# Substitutions in an antibody Fv directed at Immunity protein 50

The target was Immunity protein 50 from Flavobacteriales.

Target sequence: MKMNLSELILERKISDIKIGDNLNHNIEIIKEEEGDIPCIAGFYIRDYFFEIIVAKGIVVGIQFDFQYETRELSFLKFGDVEIVLSENTSLKNFKNFLDKVDIEFETVESKLESTKVILKKSNSSFYFDDENFKLFKLRVF

Starting Fv, numbered sequentially along each chain: VH: QVQLKESGPGILQPSQTLSLTCSFSGFSLSFKGFAASWIRQPSGKGLEWLAHIFGDDSAYYNPSLKSRLKISKDTSNNQVFLKITSVDTADTATYYCVQRPGVYWGQGTSVTVSS VL: DIVLTQSPGSLAVSLGQRATISCRASESYKSNKKMAIHWYQQKPGQPPKLLIYRNSNRVSGIPDRFSGSGSRTDFTLTINPVEADDVATYYCQQNKNHQMTFGAGTKLEIK

Structure prediction before any mutation:
Amino acid sequence: MKMNLSELILERKISDIKIGDNLNHNIEIIKEEEGDIPCIAGFYIRDYFFEIIVAKGIVVGIQFDFQYETRELSFLKFGDVEIVLSENTSLKNFKNFLDKVDIEFETVESKLESTKVILKKSNSSFYFDDENFKLFKLRVF
Amino acid sequence: QVQLKESGPGILQPSQTLSLTCSFSGFSLSFKGFAASWIRQPSGKGLEWLAHIFGDDSAYYNPSLKSRLKISKDTSNNQVFLKITSVDTADTATYYCVQRPGVYWGQGTSVTVSS
Amino acid sequence: DIVLTQSPGSLAVSLGQRATISCRASESYKSNKKMAIHWYQQKPGQPPKLLIYRNSNRVSGIPDRFSGSGSRTDFTLTINPVEADDVATYYCQQNKNHQMTFGAGTKLEIK
């Protein structure tokens, strides 16, 4: 079964976890808060591992790495238009999809690190490798 | 605070079914992001994975043992179960339950299959 | 099935020195997928304790003298400096296709 990431983008939540809420589940803390570095908790939905960024008990971000631990594909669907998201999704194809579904975005390039596509309304960032321009991370704040 | 505790029979005879229970406290198995595993370790040997279970009751098994394994859970009682059929002396080990990603482990329960 | 080969099988290191433990996977992904290697410490009579998840991410409460690195098929746990409390067996672990496998372990001792 494919993982639908549209809810994460559109509603800023995955499963029972929503950005802005108190973390009400005893989700496994992987990295405790250290100075200004927020706490990281993690959980699985099947083979999809989500990291939850927590500051002072509040969910402030959700992130997902496309390069790890999944053989199933994820996707975005807006209306009747769909794109598969994987470690093989190119920057060009992703931008073409966003244009097709009329979603505003900004591209931020940082040589030798990544190219970031920011969806303005949802504060979602898609990260593309600076050498092969393939998708590797999604972060929602 | 999350705690896991395994319980089992201690000693069995060959051909019997091993039934193990992992009880969770400080965590609700009703969370859809729940995931747990059973792992065993014979005395003085390495770690061997047996099974995974996820919040949606999806289950995955070690292929070499799959025909003998059944993992399940009882969400209302916060328990995960493992059954191993037709045990023999090779099944003698300490059995651990683990919440994924793997920070929370039980203390383990010792199981001896005596001939 | 992914076989993880750890080396060395045992290692004796002087206090204050560097210990390096290798984990090699029998195969890697052909695409941009990364093998996720997790590192555990186990002391006698205790369950394993997660040190490093996904190659290099140190778990909360683990001293920064523990570090993980590597890519594709070759992964390393480094302990620097080694302290007496580090006497244990160390395991690498992976989860490709929901099939968890462990390395055979590396026993660390103090010279």
């Amino acid at each position: 079964m494919k993982m639908n990431l549209s809810e994460l983008i559109l509603e800023r939540k995955i499963s029972d976890i929503k950005i802005g809420d108190n973390l009400n589940h005893n989700i496994e803390i992987i990295k405790e808060e250290e100075g200004d570095i927020p706490c990281i908790a993690g959980f699985y939905i099947r083979d999809y591992f989500f990291e939850i960024i927590v500051a002072k008990g509040i969910v402030v971000g959700i992130q997902f790495d496309f390069q790890y631990e999944t053989r199933e594909l994820s996707f975005l669907k807006f209306g009747d238009v769909e794109i598969v998201l994987s470690e093989n999704t190119s920057l060009k194809n992703f931008k073409n999809f966003l244009d097709k579904v009329d979603i505003e975005f900004e591209t931020v390039e940082s040589k030798l690190e990544s190219t970031k596509v920011i969806l303005k309304k949802s504060n979602s960032s898609f990260y593309f490798d600076d050498e092969n321009f393939k998708l590797f991370k999604l972060r929602v704040f | 605070q999350v705690q896991l505790k395994e319980s089992g029979p201690g000693i069995l005879q060959p051909s019997q079914t091993l039934s193990l229970t992992c009880s969770f406290s400080g965590f609700s198995l009703s969370f859809k992001g729940f995931a747990a595993s059973w792992i065993r370790q014979p005395s003085g040997k390495g770690l061997e994975w047996l099974a995974h279970i996820f919040g949606d009751d999806s289950a995955y098994y070690n292929p070499s043992l799959k025909s003998r394994l059944k993992i399940s859970k009882d969400t209302s009682n916060n328990q995960v179960f493992l059954k191993i059929t037709s045990v023999d002396t090779a099944d003698t080990a300490t059995y651990y339950c683990v919440q994924r990603p793997g920070v929370y482990w039980g203390q383990g329960t010792s199981v001896t299959v005596s001939s | 099935d992914i076989v993880l080969t750890q080396s060395p099988g045992s290692l004796a290191v002087s206090l204050g020195q560097r210990a390096t433990i290798s984990c090699r996977a029998s195969e890697s992904y052909k695409s941009n997928k990364k093998m996720a290697i997790h590192w555990y410490q186990q002391k006698p009579g205790q369950p394993p304790k997660l040190l490093i998840y996904r190659n290099s991410n140190r778990v909360s409460g683990i001293p920064d003298r523990f570090s993980g690195s590597g890519s594709r098929t070759d992964f390393t746990l480094t302990i620097n400096p080694v302290e007496a409390d580090d006497v244990a067996t160390y395991y690498c672990q992976q989860n490709k296709n929901h099939q968890m496998t462990f390395g055979a372990g590396t026993k660390l001792e103090i010279k």

All structures and outcomes described here were predicted by a structural model and remain unverified by experiment.

## 1. VH Phe27Thr + Ala35Ile + Gly102His

In the starting design, which served as the initial reference, VH Phe27 lay against target Asn26, VH Ala35 grazed target Tyr44, and the VH Gly102 backbone hydrogen-bonded to target Glu28. When the three substitutions were examined together, the prediction was greatly reduced binding.

The mutant could not be placed reliably on the target and was discarded. Histidine may have disturbed a loop conformation that suited glycine, but its effect could not be separated from the others.

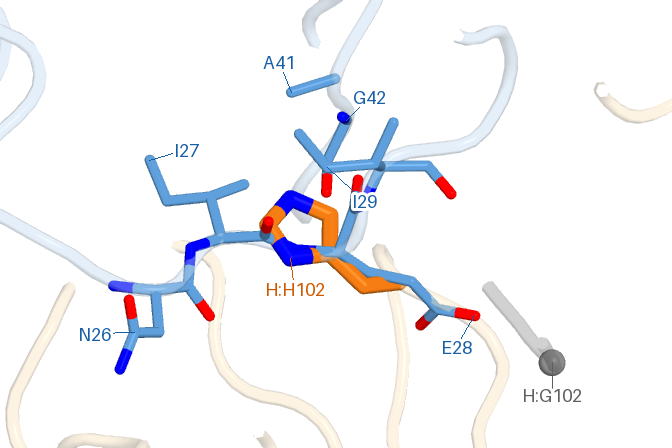
VH Gly102His laid onto the reference pose near target Asn26, Glu28 and Gly42, with the old side chain gray, the new one orange and target residues blue. Each close-up shows one of several predicted models, with close polar atoms joined by dashes; the text goes by what most predictions agree on, which may be fewer bonds.

## 2. VL Lys34Thr

VL Lys34, in CDR-L1, made backbone and side-chain hydrogen bonds to target Gln67 and rested against Gln67 and Tyr68. The modelled effect of Lys34Thr was a far looser hold on the target.

No dependable binding geometry emerged, and lysine was retained. Threonine, being short and branched, probably could not reproduce the packing of the long lysine side chain.

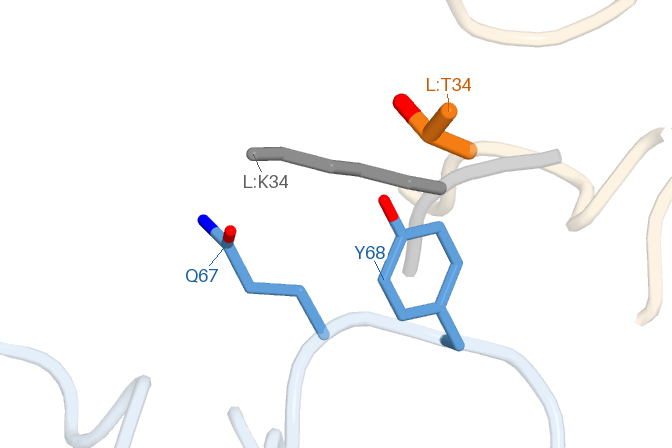
VL Lys34Thr beside target Gln67 and Tyr68.

## 3. VH Phe31Tyr + VL Asn32Asp + VL His38Pro

VH Phe31 sat among target Ile17, His25, Ile27 and Phe43. VL Asn32 hydrogen-bonded to target Asn132 and the Glu87 backbone, while VL His38 had no persistent contact. Given these substitutions, predicted binding dropped sharply.

The complex was too uncertain to interpret, and the reference stood. Each change carried a plausible cost: a hydroxyl in a largely hydrophobic patch, a negative charge beside Glu87, and a proline that could distort the VL backbone.

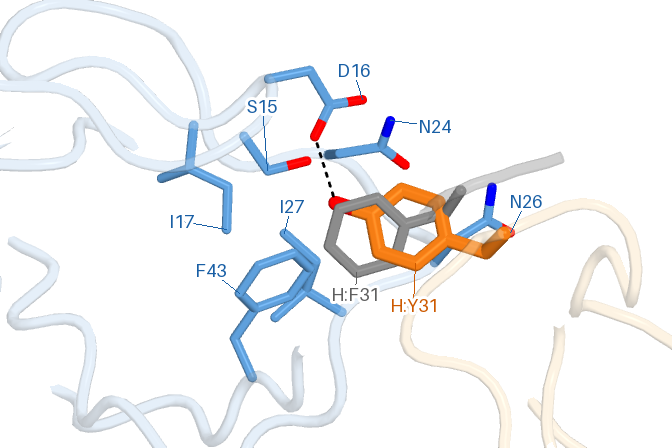
VH Phe31Tyr among target Asp16, Ile17, Ile27 and Phe43.

## 4. VH Phe27Gly + VH Asp56Val + VL Asn32Thr

VH Phe27 contacted target Asn26, VH Asp56 only brushed target Arg46, and VL Asn32 bridged target Glu87 and Asn132. Upon their substitution, the complex was predicted to form much less readily.

The model found no convincing pose, and the mutant was set aside. Removing the ring, the charge near Arg46 or the bridging amide could each have contributed.

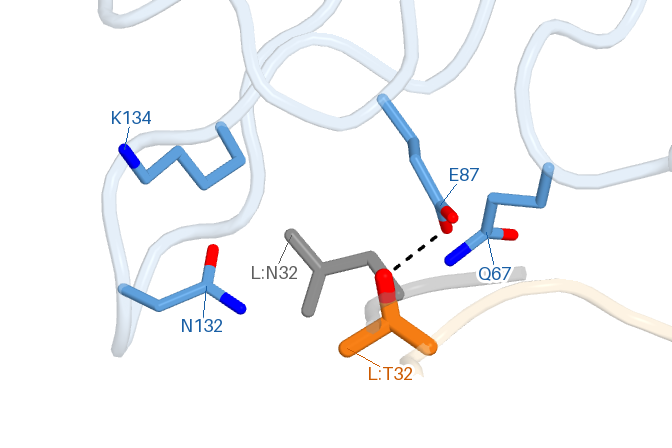
VL Asn32Thr near target Gln67, Glu87, Asn132 and Lys134.

## 5. VL Arg54Leu

VL Arg54, in CDR-L2, lay against target Phe49 and Tyr68. After Arg54Leu, the Fv was expected to bind far more loosely.

Its position on the target became uncertain, and arginine was kept. Although the neighbours were aromatic, hydrophobicity was apparently not enough. The reach and flat, charged guanidinium group of arginine may have suited these rings better than leucine did.

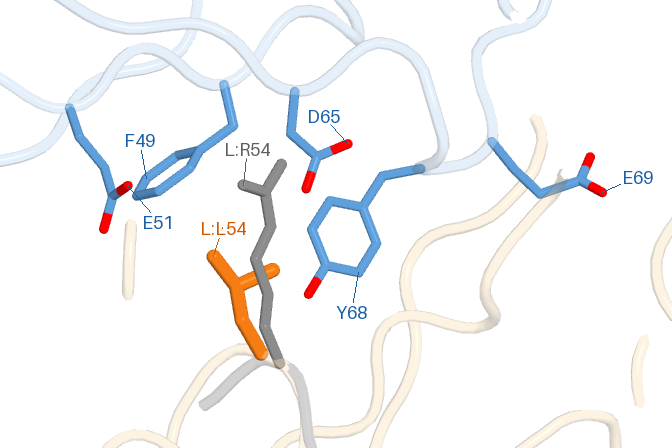
VL Arg54Leu near target Phe49, Glu51, Asp65 and Tyr68.

## 6. VH Gly33Tyr + VL Arg58Tyr

VH Gly33 made marginal contact with target Phe43 and Tyr44, as did VL Arg58 with target Lys31. Evaluation of the two tyrosines gave a prediction of strongly reduced binding.

No trustworthy pose was obtained, and neither was kept. A ring in place of glycine may have crowded the interface, although no contacts were available to confirm this.

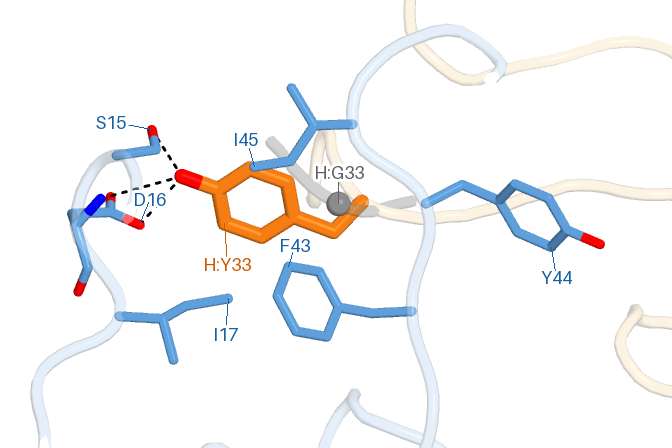
VH Gly33Tyr near target Ser15, Ile17, Phe43 and Tyr44.

## 7. VH Pro101Ile + VL Tyr53His

VH Pro101, in CDR-H3, touched target Glu28, Ile30 and Phe49. The framework residue VL Tyr53 met target Ile30 and hydrogen-bonded to Glu51. The computed effect of the pair was a tighter hold, and this mutant became the reference.

VH Ile101 made a backbone hydrogen bond to target Glu28 and fitted against Glu28, Gly42, Tyr44 and Phe49, while VL His53 also met Phe49. Unlike proline, isoleucine has a backbone NH to donate, which plausibly helped, though neither substitution was tested alone. Elsewhere, VH Arg100 gained a bond to the target Arg46 backbone, and VH Tyr104 lost its backbone bond to Glu28.

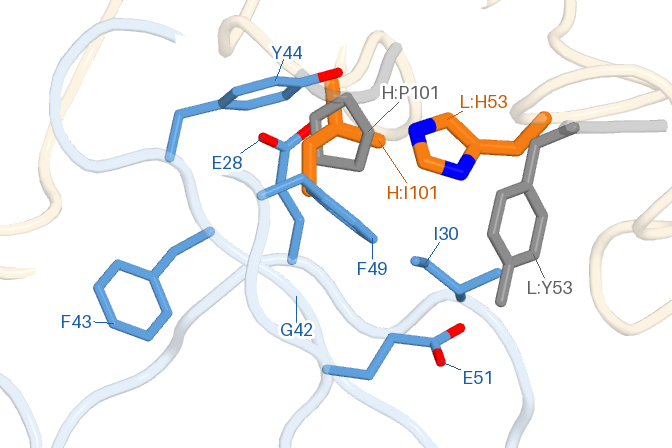
VH Pro101Ile + VL Tyr53His with target Glu28, Ile30, Tyr44, Phe49 and Glu51.

## 8. VH Ile101Trp + Gly102Lys

Both VH residues bonded to target Glu28 through their backbones, and Ile101 also contacted target Gly42, Tyr44 and Phe49. With tryptophan and lysine in their place, predicted binding fell, so the reference was unchanged.

The Fv shifted on the target. VH Trp101 lay against target Tyr44, Arg46 and Asp47, and VH Lys102 found no lasting partner. CDR-H2 picked up target Arg71, while VH Phe31 lost target Asp16 and Ile17. The bulkier loop probably no longer fitted beside Glu28.

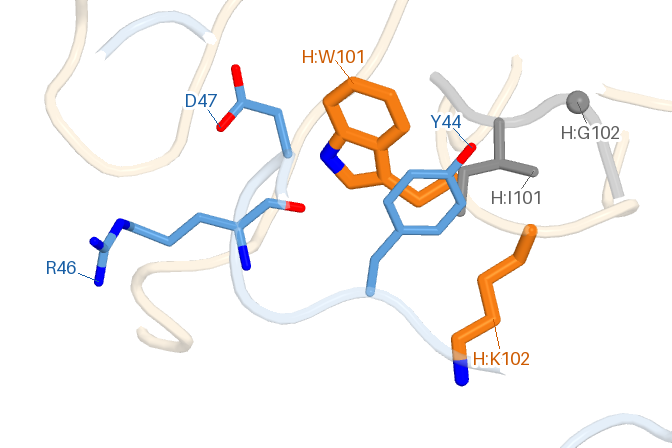
VH Ile101Trp + Gly102Lys near target Tyr44, Arg46 and Asp47, with the reference Fv laid onto the new pose.

## 9. VH Ser58Glu

VH Ser58, in CDR-H2, had no stable contact with the target. Upon Ser58Glu, the modelled complex formed more readily, and the mutant became the reference.

The glutamate reached target Arg46, suggesting that a longer, negatively charged side chain complemented this basic residue. Further away, VL Arg54 gained a hydrogen bond to target Tyr44, and VL Lys34 lost its side-chain bond to target Gln67, which thus appeared dispensable.

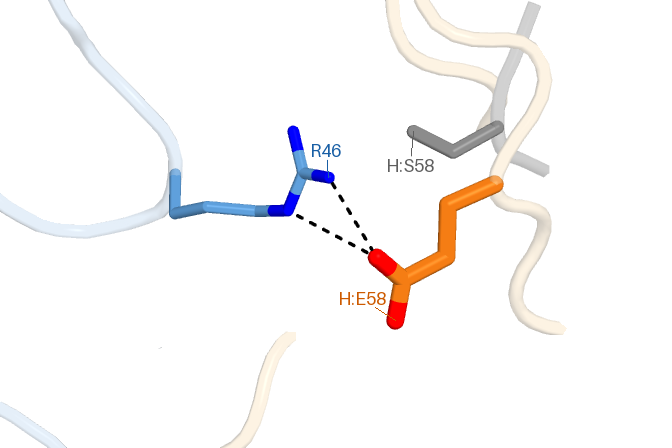
VH Ser58Glu beside target Arg46.

## 10. VH Gly26Asp + VH Phe54Tyr + VL His98Gly

In the reference, VH Gly26 had no consistent contact, VH Phe54 lay against target Arg46, and VL His98 touched target Arg46 and Asp47. After these substitutions, the Fv was expected to bind more tightly, and all three were carried forward.

VH Tyr54 kept the packing and added a hydrogen bond to the Arg46 backbone, whereas VH Asp26 and VL Gly98 had no steady partners. VH Tyr60 now met target Arg71 and VL Tyr29 bonded to target Glu69, although the bond from VL Arg54 to Tyr44 disappeared. The new hydroxyl offered the most direct explanation, but its contribution was not isolated.

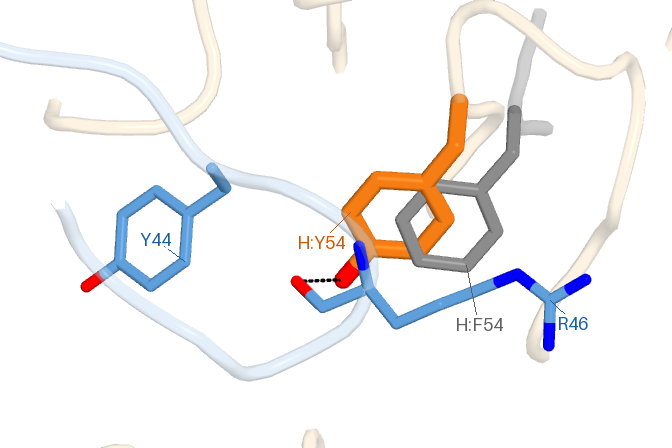
VH Phe54Tyr with target Tyr44 and Arg46.

## 11. VH Phe27Tyr + Tyr54Lys

VH Phe27 rested on target Asn26, and VH Tyr54 held target Arg46 by packing and hydrogen bonding. When this pair was assessed, the prediction was much weaker binding, and the reference was kept.

VH Tyr27 still touched Asn26, but VH Lys54 no longer engaged the target, and VH Phe31 lost target Asp16 and Ile17. Exchanging a ring for a positive charge beside Arg46 seemed the likelier cause, though a disturbance of CDR-H1 was also possible.

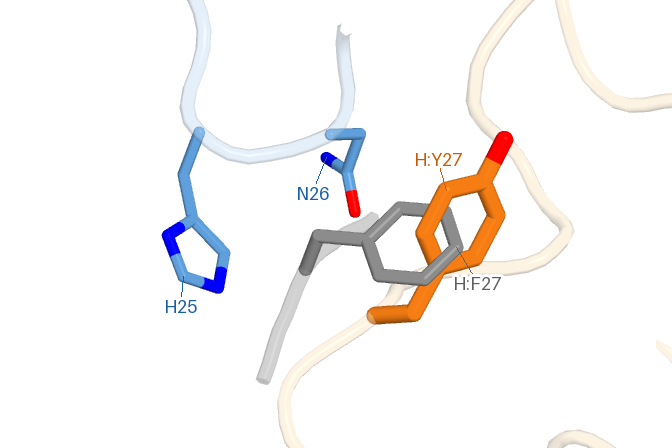
VH Phe27Tyr beside target His25 and Asn26.

## 12. VH Arg100Pro + VL His53Tyr

VH Arg100 lay along target Tyr44 and made a backbone hydrogen bond to Glu28, while VL His53 contacted target Phe49. The predicted effect of the substitutions was a much looser hold, and neither was adopted.

VH Pro100 still met Tyr44 but, lacking a backbone NH, lost the Glu28 bond. The restored VL Tyr53 kept Phe49 and recovered target Ile30 and Glu51, while VL Tyr29 and Asn32 lost hydrogen bonds. Proline was the more plausible liability, although the reversion may also have undone part of the gain in mutant 7.

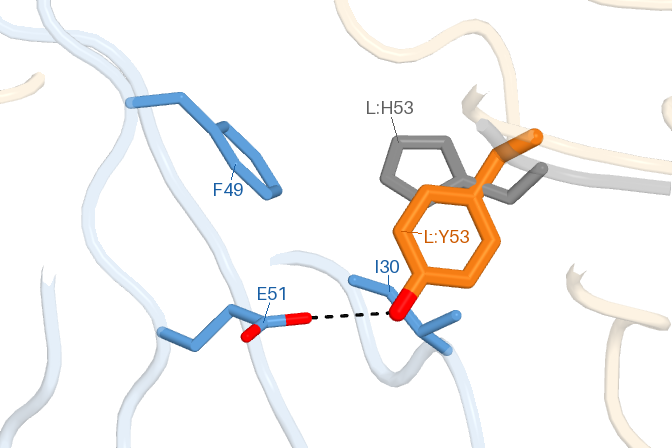
VL His53Tyr with target Ile30, Phe49 and Glu51.

## 13. VH Phe31Tyr + Arg100Lys + Tyr104Trp

VH Phe31 nestled against target Asp16, Ile17, Ile27 and Phe43, and VH Arg100 engaged target Glu28 and Tyr44. VH Tyr104 touched Glu28 and bonded to the target Ile29 backbone. Given these three conservative substitutions, computed binding dropped steeply, and the reference stood.

VH Tyr31 lost Asp16 and Ile17, and VH Lys100 and Gly102 lost their backbone bonds to Glu28. VH Trp104 gained such a bond but gave up Ile29. Both mutants containing Phe31Tyr fared badly, suggesting, without proving, that this patch disfavored a hydroxyl.

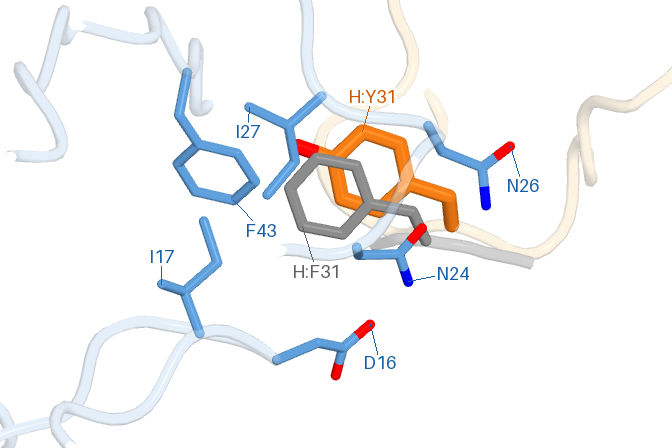
VH Phe31Tyr near target Asp16, Ile17, Asn26, Ile27 and Phe43.

## 14. VH Gly33Met + VL Lys33Tyr + VL Arg54Val

VH Gly33 skimmed target Ser15, Phe43 and Tyr44. VL Lys33 formed a salt bridge with target Glu87 and bonded to the Phe66 and Tyr68 backbones, and VL Arg54 spanned target Phe49 and Tyr68. Upon substitution, the complex was predicted to form less readily, and the mutant was not retained.

VH Met33 settled against target Ser15, Ile17 and Phe43, perhaps displacing VH Phe31, which lost Asp16 and Ile17. VL Tyr33 merely grazed Tyr68, and VL Val54 no longer reached Phe49. The added packing probably failed to offset the lost interactions of the two basic residues.

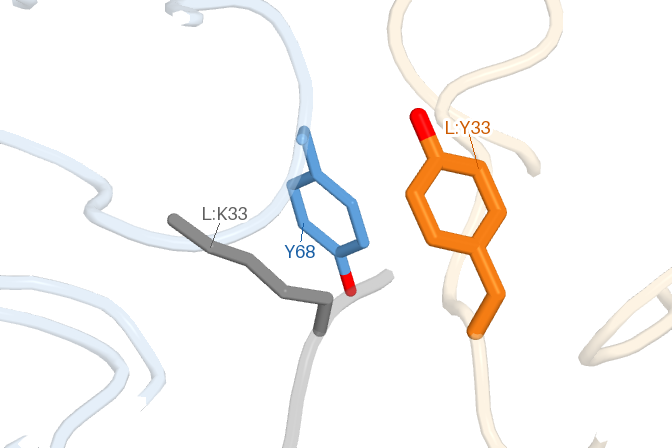
VL Lys33Tyr beside target Tyr68, with the reference Fv laid onto the new pose.

## The resulting design and the target's preferences

Mutant 10 was the best design overall, with far better predicted binding than the start. It carried VH Gly26Asp + Phe54Tyr + Ser58Glu + Pro101Ile and VL Tyr53His + His98Gly, and its interface was modelled with confidence.

Final sequences: VH: QVQLKESGPGILQPSQTLSLTCSFSDFSLSFKGFAASWIRQPSGKGLEWLAHIYGDDEAYYNPSLKSRLKISKDTSNNQVFLKITSVDTADTATYYCVQRIGVYWGQGTSVTVSS VL: DIVLTQSPGSLAVSLGQRATISCRASESYKSNKKMAIHWYQQKPGQPPKLLIHRNSNRVSGIPDRFSGSGSRTDFTLTINPVEADDVATYYCQQNKNGQMTFGAGTKLEIK

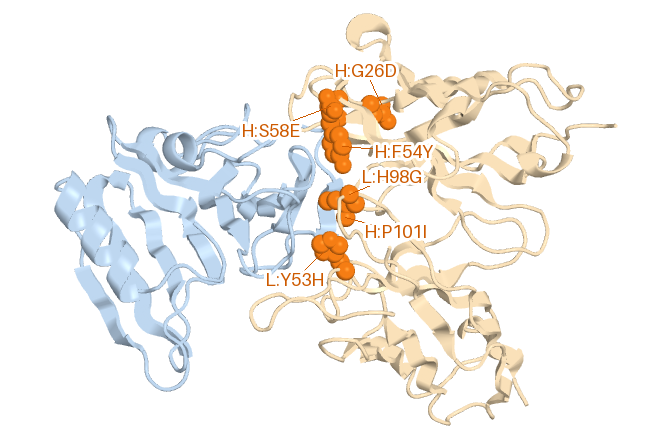
The whole final complex, with the target pale blue, the Fv pale orange and side chains differing from the start as orange spheres.

In VH, the predictions favored a CDR-H3 whose backbone at positions 100–103 hydrogen-bonded to target Glu28, with isoleucine at 101 against target Tyr44 and Phe49 and glycine at 102. Target Arg46 was best served by VH Tyr54 together with the acidic VH Asp56 and Glu58, both salt-bridged to it in the final model. Phenylalanine at VH 31 suited the hydrophobic patch of target Ile17, Ile27 and Phe43.

In VL, they favored long, basic side chains: Lys33 for target Glu87, Lys34 for target Gln67 and Tyr68, and Arg54 for target Phe49 and Tyr68. VL Asn32 supplied an amide between target Glu87 and Asn132.

The clearest changes to avoid, each tested alone, were VL Lys34Thr and Arg54Leu. Combined mutants also argued, less directly, against proline at VH 100 or 101, added bulk at VH 33, 101 or 102, a hydroxyl at VH 31, and a positive charge facing target Arg46.